# Minibinder substitutions against serine acetyltransferase

The target was serine acetyltransferase.

Target sequence: MKRLRSIWERLKEDVQVVFERDPAARSVLEVVLCYSGLHAIWGYRIAHWFWEHDFRLIARLISQFVRFLTGVEIHPGAKIGRRLFIDHGMGVVIGETCEIGDDVTLYQGVTLGGTGKEKGKRHPTIGNNVLIASGAKVLGSFKIGDNSKIGAGSVVLREVPPNSTVVGIPGRVVVQNGRRVPNDLDHVNLPDPVADLLRSMQEQIDELKREVERLKGVRPVDDPSQGASTTESPRV

Starting binder sequence: SFFDEMGPDGMEARRYLFPAARALAANQRVFAISDDAGDLDLKRRTIEFYIERAQYNLEQALMTIMDWLDRKAEEERQ

Predicted structure:
């Protein structure tokens, strides 16, 4: 009785979050049936339960089935708080050791991933009330501070303080505590050859990252640190 | 060159840019290696290692350049 009531309250909370954060939401029936981000969160909770009870293969199979249905890959080992909202959702990837606080919003194509070679905590910790805009990548075992916003397409490789807005590749704090942080690159004549060199190097790094994801798609199963994502040929 | 203009900070920026470029060049050679059976995991791990080295060094170079630009802008305000 109390467990079923608690589950019902959580399900209602999840639906309510959609109405609060998506002005296009029209009815409860539409949200329950058509919002794939919501389906992904509910599927994750089932998979997470199996993961926590040491049914790890079953948990992974559920997670992959949910990815097939929704386009959202949430590793069952991730620890996710309340009122997560995943908008559009296609291509979102959340790694095994991610920790996500309350009231987080993730847009399509967001990756919360590792850089790598470590065996323990290797994925980001996302604070409360964080927004991560479309296509952004947060890579590594650092924290994104509470009330922060990560701009679309940004690549965040370092800890972000609370109350910050981060944009760019690599990500740079441009607003902190409500105040604009000066961006001297916008106001100083960086020589075009230097800017082109730095941009070219980052583009080469990004191409290599896409190629690594392609190579992972060819290899055998049981890589819990990375979910399968869309593999594309690099373009210049 | 711009880095010569930076003085000691230009030397420090190049200390990061050279290893970054070298890591990217090394990855080009690793990509040329065949995907023969038994080497795919090693190839992937080698590429990931050089990506991490390149990204770290590029970021440090960028921070060095931006710190110098900030100091120069402050000097010009005075």
């Amino acid at each position: 009785m109390k467990r079923l009531r608690s589950i019902w309250e959580r399900l209602k909370e999840d639906v309510q979050v959609v109405f609060e954060r998506d002005p296009a939401a029209r009815s409860v029936l539409e949200v329950v049936l058509c919002y794939s981000g919501l389906h992904a969160i509910w599927g994750y909770r089932i998979a997470h339960w199996f993961w926590e009870h040491d049914f790890r293969l079953i948990a992974r199979l559920i997670s992959q089935f949910v990815r097939f249905l929704t386009g959202v890959e949430i590793h069952p080992g991730a620890k996710i708080g309340r009122r997560l909202f995943i908008d559009h959702g296609m291509g979102v990837v959340i790694g095994e050791t991610c920790e996500i606080g309350d009231d987080v919003t993730l847009y399509q194509g967001v990756t919360l991933g590792g850089t790598g070679k470590e065996k323990g905590k290797r994925h980001p910790t996302i604070g409360n009330n964080v927004l991560i805009a479309s296509g952004a990548k947060v890579l590594g075992s650092f924290k994104i501070g509470d009330n922060s916003k990560i701009g679309a397409g940004s690549v965040v490789l370092r800890e972000v303080p609370p109350n910050s807005t981060v944009v760019g590749i690599p990500g740079r704090v441009v607003v902190q505590n409500g105040r604009r942080v000066p961006n001297d690159l916008d106001h100083v004549n960086l020589p075009d050859p230097v800017a082109d060199l730095l941009r070219s190097m980052q583009e080469q790094i990004d191409e290599l990252k896409r190629e690594v994801e392609r190579l992972k798609g060819v290899r055998p199963v049981d890589d819990p640190s990375q979910g399968a994502s869309t593999t594309e040929s690099p373009r210049v | 060159s711009f880095f010569d203009e930076m003085g000691p900070d230009g030397m420090e920026a190049r200390r990061y840019l050279f290893p970054a470029a070298r890591a990217l060049a090394a990855n080009q050679r690793v990509f040329a290696i065949s995907d023969d059976a038994g080497d795919l995991d090693l190839k992937r791990r080698t590429i990931e290692f050089y990506i991490e080295r390149a990204q770290y060094n590029l970021e440090q170079a960028l921070m060095t350049i931006m710190d110098w630009l900030d100091r120069k802008a402050e000097e010009e305000r005075q």

All structures and binding effects described here were predicted by computation, and none was measured.

## F31A

F31A raised predicted affinity above that of the starting design. In the binder's second helix, Phe31 had rested against target Leu208 and Glu211, which alanine only grazed. The binder shifted, and its Lys43 gained packing against target Leu215, although like charges also drew close: binder Asp35 to target Glu211, and binder Lys43 to target Arg214. Removing the bulky ring may have allowed a better overall fit along the target helix. This variant became the incumbent.

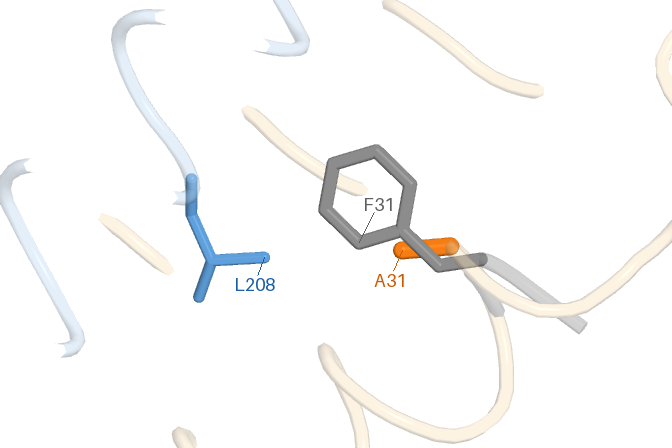
F31A beside target Leu208, with the old binder laid onto the new pose, the old side chain in gray, the new one in orange and the target in blue. Here and below, any dashes link polar atoms that lie close in one sampled model; a bond that most other predictions lack is treated as absent in the text.

## E52S

The prediction placed E52S about level with the incumbent. Neither glutamate nor serine at this position in the binder's third helix made a steady target contact, which probably explains why losing the charge mattered little. The substitution was not kept.

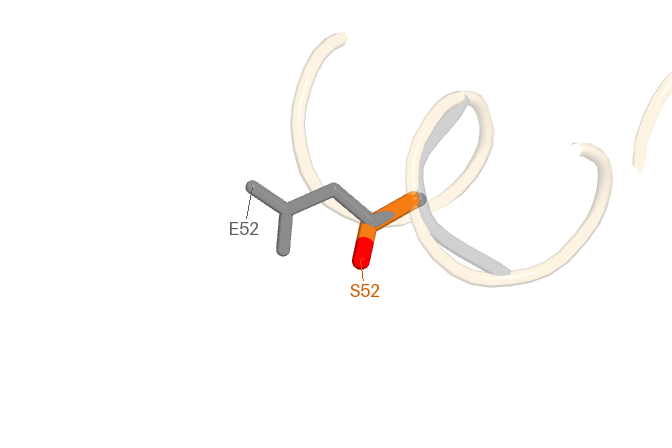
E52S, with the old binder laid onto the new pose and no target residue near enough to be drawn.

## F3N

With F3N in place, the binder was predicted to fall far short of the incumbent. Phe3, in the binder's first helix, had touched target Val194 in the starting design but had no steady contact in the incumbent. The variant could not be placed reliably on the target, and the contacts did not explain so large a loss. Phe3 stayed.

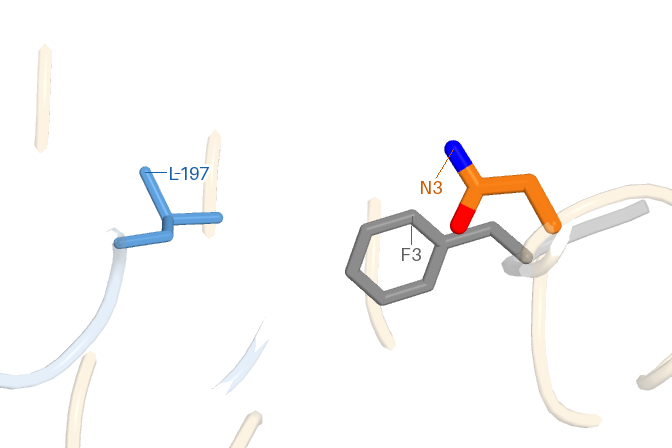
F3N near target Leu197, with the variant laid onto the earlier design's pose.

## R44W/A54V

R44W/A54V gave a much looser predicted binder than the incumbent. In the binder's third helix, Arg44 had lain against target Val212, Leu215 and Lys216, and Ala54 against target Ile205. The variant had no dependable binding arrangement. A rigid indole may have fitted poorly where flexible arginine had been, or branched valine may have crowded the space suited to alanine. The two effects could not be separated, and both substitutions were dropped.

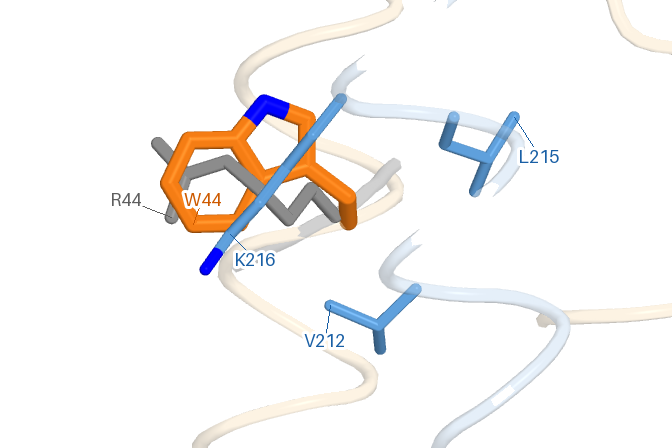
R44W with target Val212, Leu215 and Lys216.

## E52M/L58N

In the E52M/L58N variant, modelled binding was far weaker than in the incumbent. Leu58, in the binder's third helix, had nestled among target Leu198, Met201, Gln202 and Ile205, whereas binder Glu52 had no steady partner. The variant's position on the target was uncertain. Putting a polar amide into that largely hydrophobic patch was the likelier cause, although L58N was not tested alone. Neither substitution was kept.

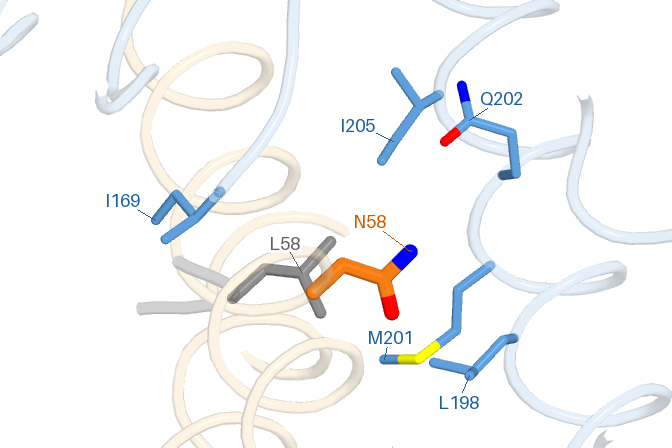
L58N among target Ile169, Leu198, Met201, Gln202 and Ile205.

## Q55F/M66L

Predicted affinity dropped far below the incumbent's with Q55F/M66L. In the binder's third helix, Gln55 had formed hydrogen bonds with target Gln202 and Lys209 and leaned on target Ile205, while binder Met66 had no steady contact. No reliable complex emerged. Phenylalanine cannot make those hydrogen bonds, which offered a plausible explanation without excluding an effect of M66L. The incumbent stood.

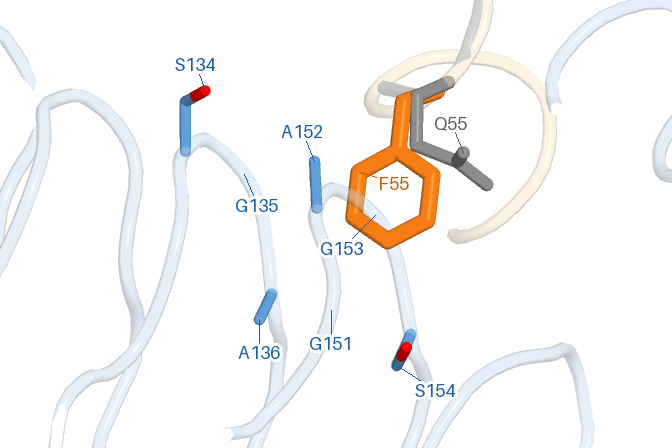
Q55F, with the variant laid onto the earlier design's pose, near target Ser134 to Ala136 and Gly151 to Ser154.

## L62F

Computation put L62F roughly on a par with the incumbent. Leu62, in the binder's third helix, had packed against target loop residues Ile169 and Pro170, whereas phenylalanine only brushed target Leu198. The binder moved, and its Glu59 lost contact with target Ile169. The contacts did not explain why these losses cost so little. Leu62 was retained.

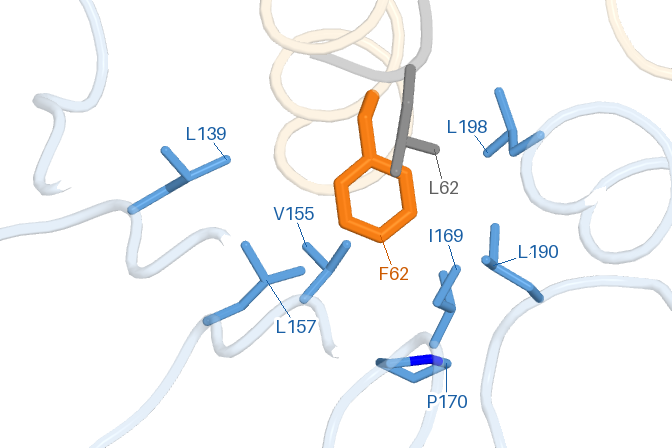
L62F with surrounding target residues, including Ile169, Pro170 and Leu198.

## L24M/Q55L

Carrying L24M/Q55L, the binder was expected to underperform the incumbent by a wide margin. Leu24, in the binder's second helix, had sat against target Met201, Gln204 and Ile205. The variant could not be positioned with confidence. Leucine at binder position 55 lacked the amide that had bonded to target Gln202 and Lys209, a likely liability, but L24M may also have contributed. Both were discarded.

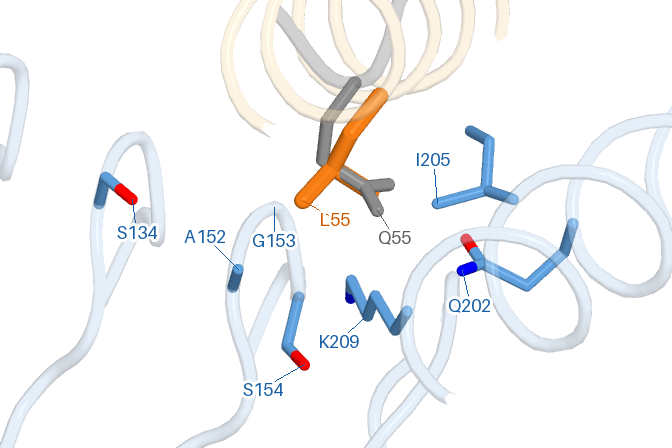
Q55L, with the variant laid onto the earlier design's pose, near target residues including Gln202, Ile205 and Lys209.

## I51A/E59V

I51A/E59V produced a far tighter predicted binder than the incumbent. Both positions lay in the binder's third helix. Ile51 had pressed against target Leu208 and Lys209, while alanine only skimmed target Ile205 and Leu208. Binder Glu59 had contacted target Gly153 and Ile169, while valine met target Thr115 in a shifted pose.

Binder Gln60 gained hydrogen bonds to target Lys117 and the backbone of target Thr115, and binder Phe2 gained packing against target Leu190. Less bulk at position 51 and a small nonpolar group at 59 may have let the helix settle against the target's loops, but neither substitution could be credited alone. Both joined F31A in the new incumbent.

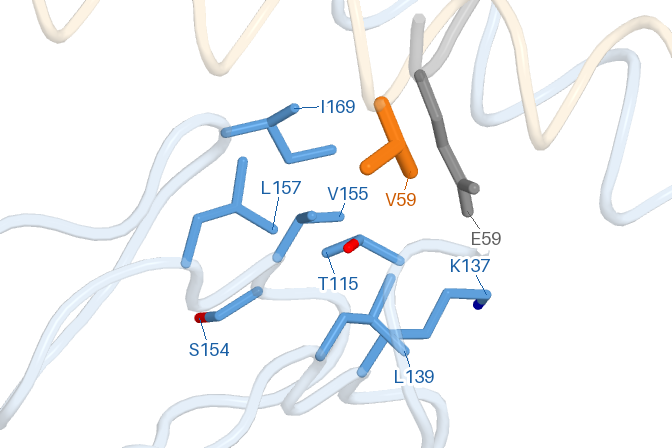
E59V with nearby target residues, including Thr115, Val155 and Ile169.

## M66E/L69D

In the M66E/L69D variant, computed binding was weaker than in the incumbent. Late in the binder's third helix, Met66 had covered target Leu157, Arg158 and Pro170, and Leu69 had touched target Val188 and Leu190. Glu66 instead formed a salt bridge with target Arg172 and met target Asn183, while Asp69 kept only Val188.

The pose shifted, adding contacts from binder Leu17 to target Leu198 and from binder Phe49 to target Pro23, plus a salt bridge from binder Glu52 to target Lys149. However, binder Gln60 lost its hydrogen bonds, and binder Leu62 left target Leu157. The new charge pairs apparently did not repay the lost packing and hydrogen bonding. The pair was not kept.

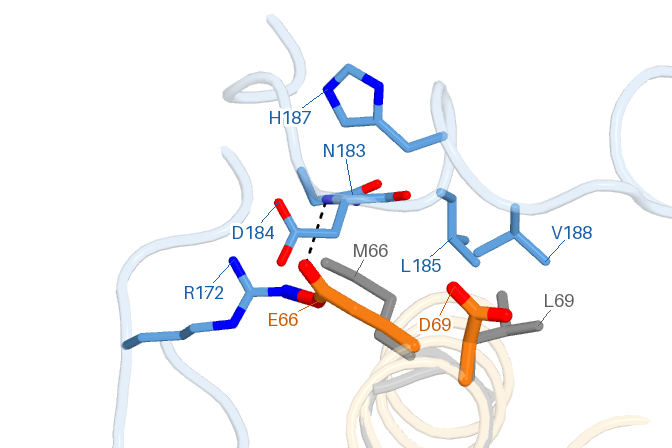
M66E/L69D near target residues including Arg172, Asn183 and Val188, with the old binder laid onto the new pose.

## L62I

L62I left predicted affinity about where the incumbent had it. Like leucine, isoleucine reached target Leu157, Pro170 and Leu198, but it missed target Ile169. Binder Ala73 also gained contact with target His187. The hydrophobic patch seemed to accept either isomer, and the incumbent was unchanged.

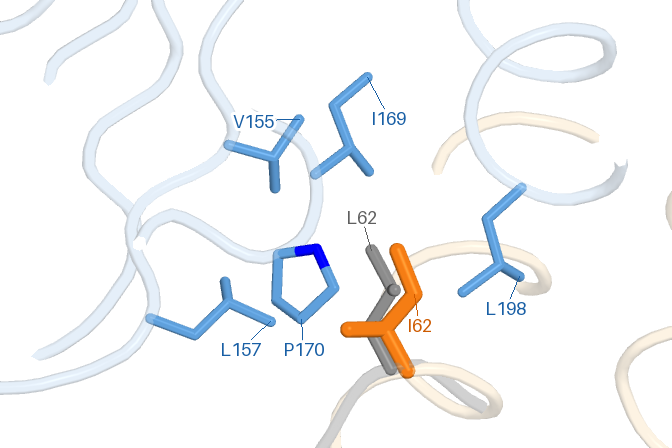
L62I with target Val155, Leu157, Ile169, Pro170 and Leu198.

## L62M

The prediction ranked L62M above the incumbent. Methionine preserved leucine's contacts with target Leu157, Pro170 and Leu198 and exchanged target Ile169 for Val155. Its longer, flexible, unbranched side chain may have followed this nonpolar surface more closely than leucine or isoleucine could. L62M was carried forward into the incumbent.

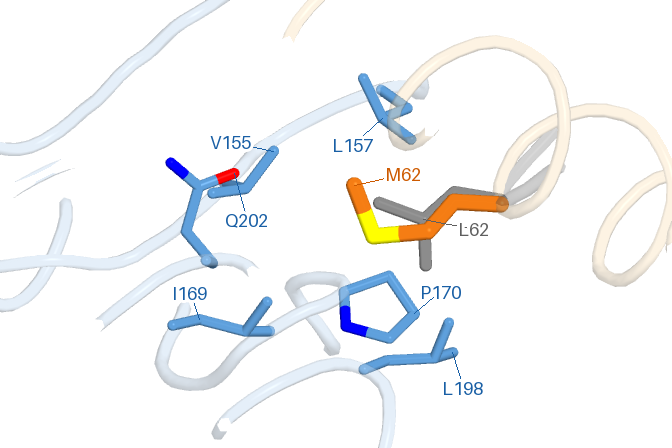
L62M with target Val155, Leu157, Ile169, Pro170, Leu198 and Gln202.

## Y16W/L24F

With Y16W/L24F in place, the binder was predicted to bind less well than the incumbent. In the binder's second helix, Tyr16 had grazed target Lys117, and tryptophan found no steady partner. Phe24 kept leucine's contacts with target Met201, Gln204 and Ile205 and added Leu208. Binder Ala51 also gained packing against target Leu208, but binder Met62 lost target Val155. That loss may have mattered, although neither substitution was isolated. Both were dropped.

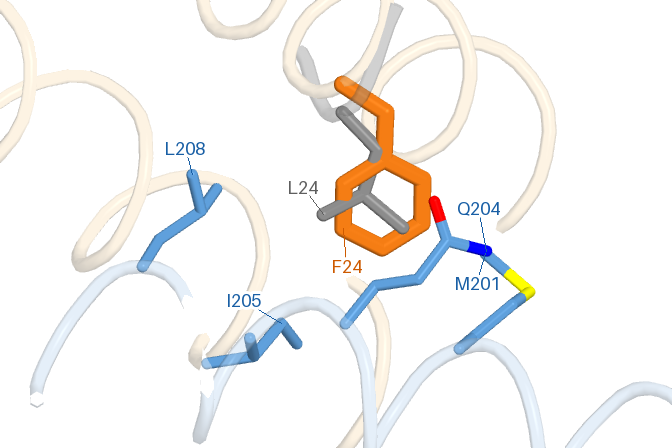
L24F with target Met201, Gln204, Ile205 and Leu208.

## A31L

A31L yielded a binder predicted to be about as tight as the incumbent. Binder Ala31 had only just reached target Leu208, whereas leucine packed against both Leu208 and Glu211. Binder Ala51 gained packing against target Leu208, while binder Leu24 lost target Ile205. These changes may have cancelled out, and Ala31 stayed.

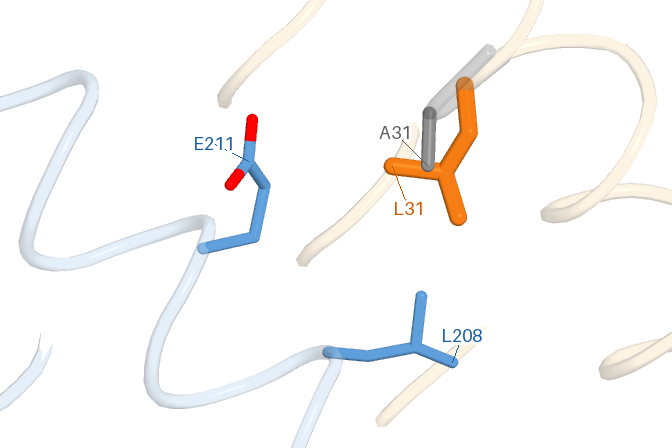
A31L with target Leu208 and Glu211.

## Q55M

In the Q55M variant, predicted binding was far weaker than in the incumbent. Methionine still touched target Ile205 but lost glutamine's hydrogen bonds to target Gln202 and Lys209 and its packing against target Lys137. The binder shifted: its Tyr56 met target Leu157, its Val59 moved from target Thr115 to Val155 and Leu157, and its Gln60 let go of target Thr115 and Lys117. This single substitution suggested that the Gln55 amide held the helix in register, consistent with both paired variants that removed it. Gln55 was retained.

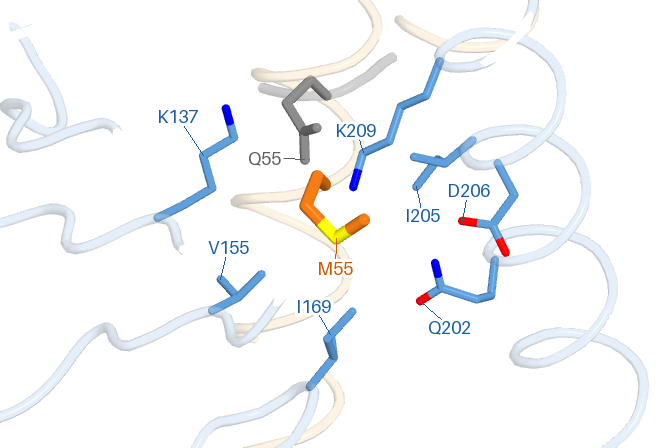
Q55M with nearby target residues, including Lys137, Gln202, Ile205 and Lys209.

## F31A/I51A/E59V/L62M and the target's preferences

The best design overall carried F31A/I51A/E59V/L62M. It was predicted to bind far better than the starting design, with a confidently modelled interface.

Final binder sequence: SFFDEMGPDGMEARRYLFPAARALAANQRVAAISDDAGDLDLKRRTIEFYAERAQYNLVQAMMTIMDWLDRKAEEERQ

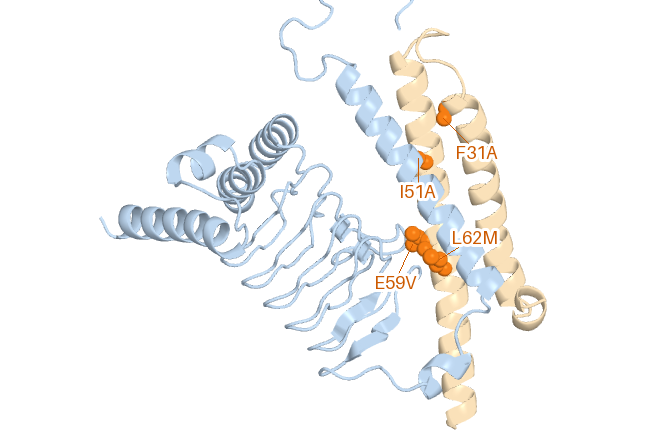
The whole final complex, with the target in pale blue, the binder in pale orange and the side chains that differ from the start as orange spheres.

The predictions favored a largely nonpolar binder face along the target helix from Leu198 to Val212, built from binder Leu17, Leu24, Ile47, Ala54 and Leu58. Within it, they favored a hydrogen-bonding glutamine at 55, facing target Gln202 and Lys209. Alanine or leucine suited binder position 31, and alanine at 51 was favored together with valine at 59.

Against the target's loops, the preferred binder placed a flexible methionine at 62, beside target Val155, Leu157 and Pro170, and kept hydrophobic side chains at 2, 66 and 69. Binder Gln60 bonded to the backbone of target Thr115, and binder Asp67 and Asp70 paired with target Arg158.

The predictions disfavored hydrophobic replacements for binder Gln55, asparagine in place of Phe3 and phenylalanine at 31. On the less certain evidence of paired substitutions, they also argued against a polar residue at 58, acidic residues at 66 and 69, and added bulk at 44 and 54 or at 16 and 24.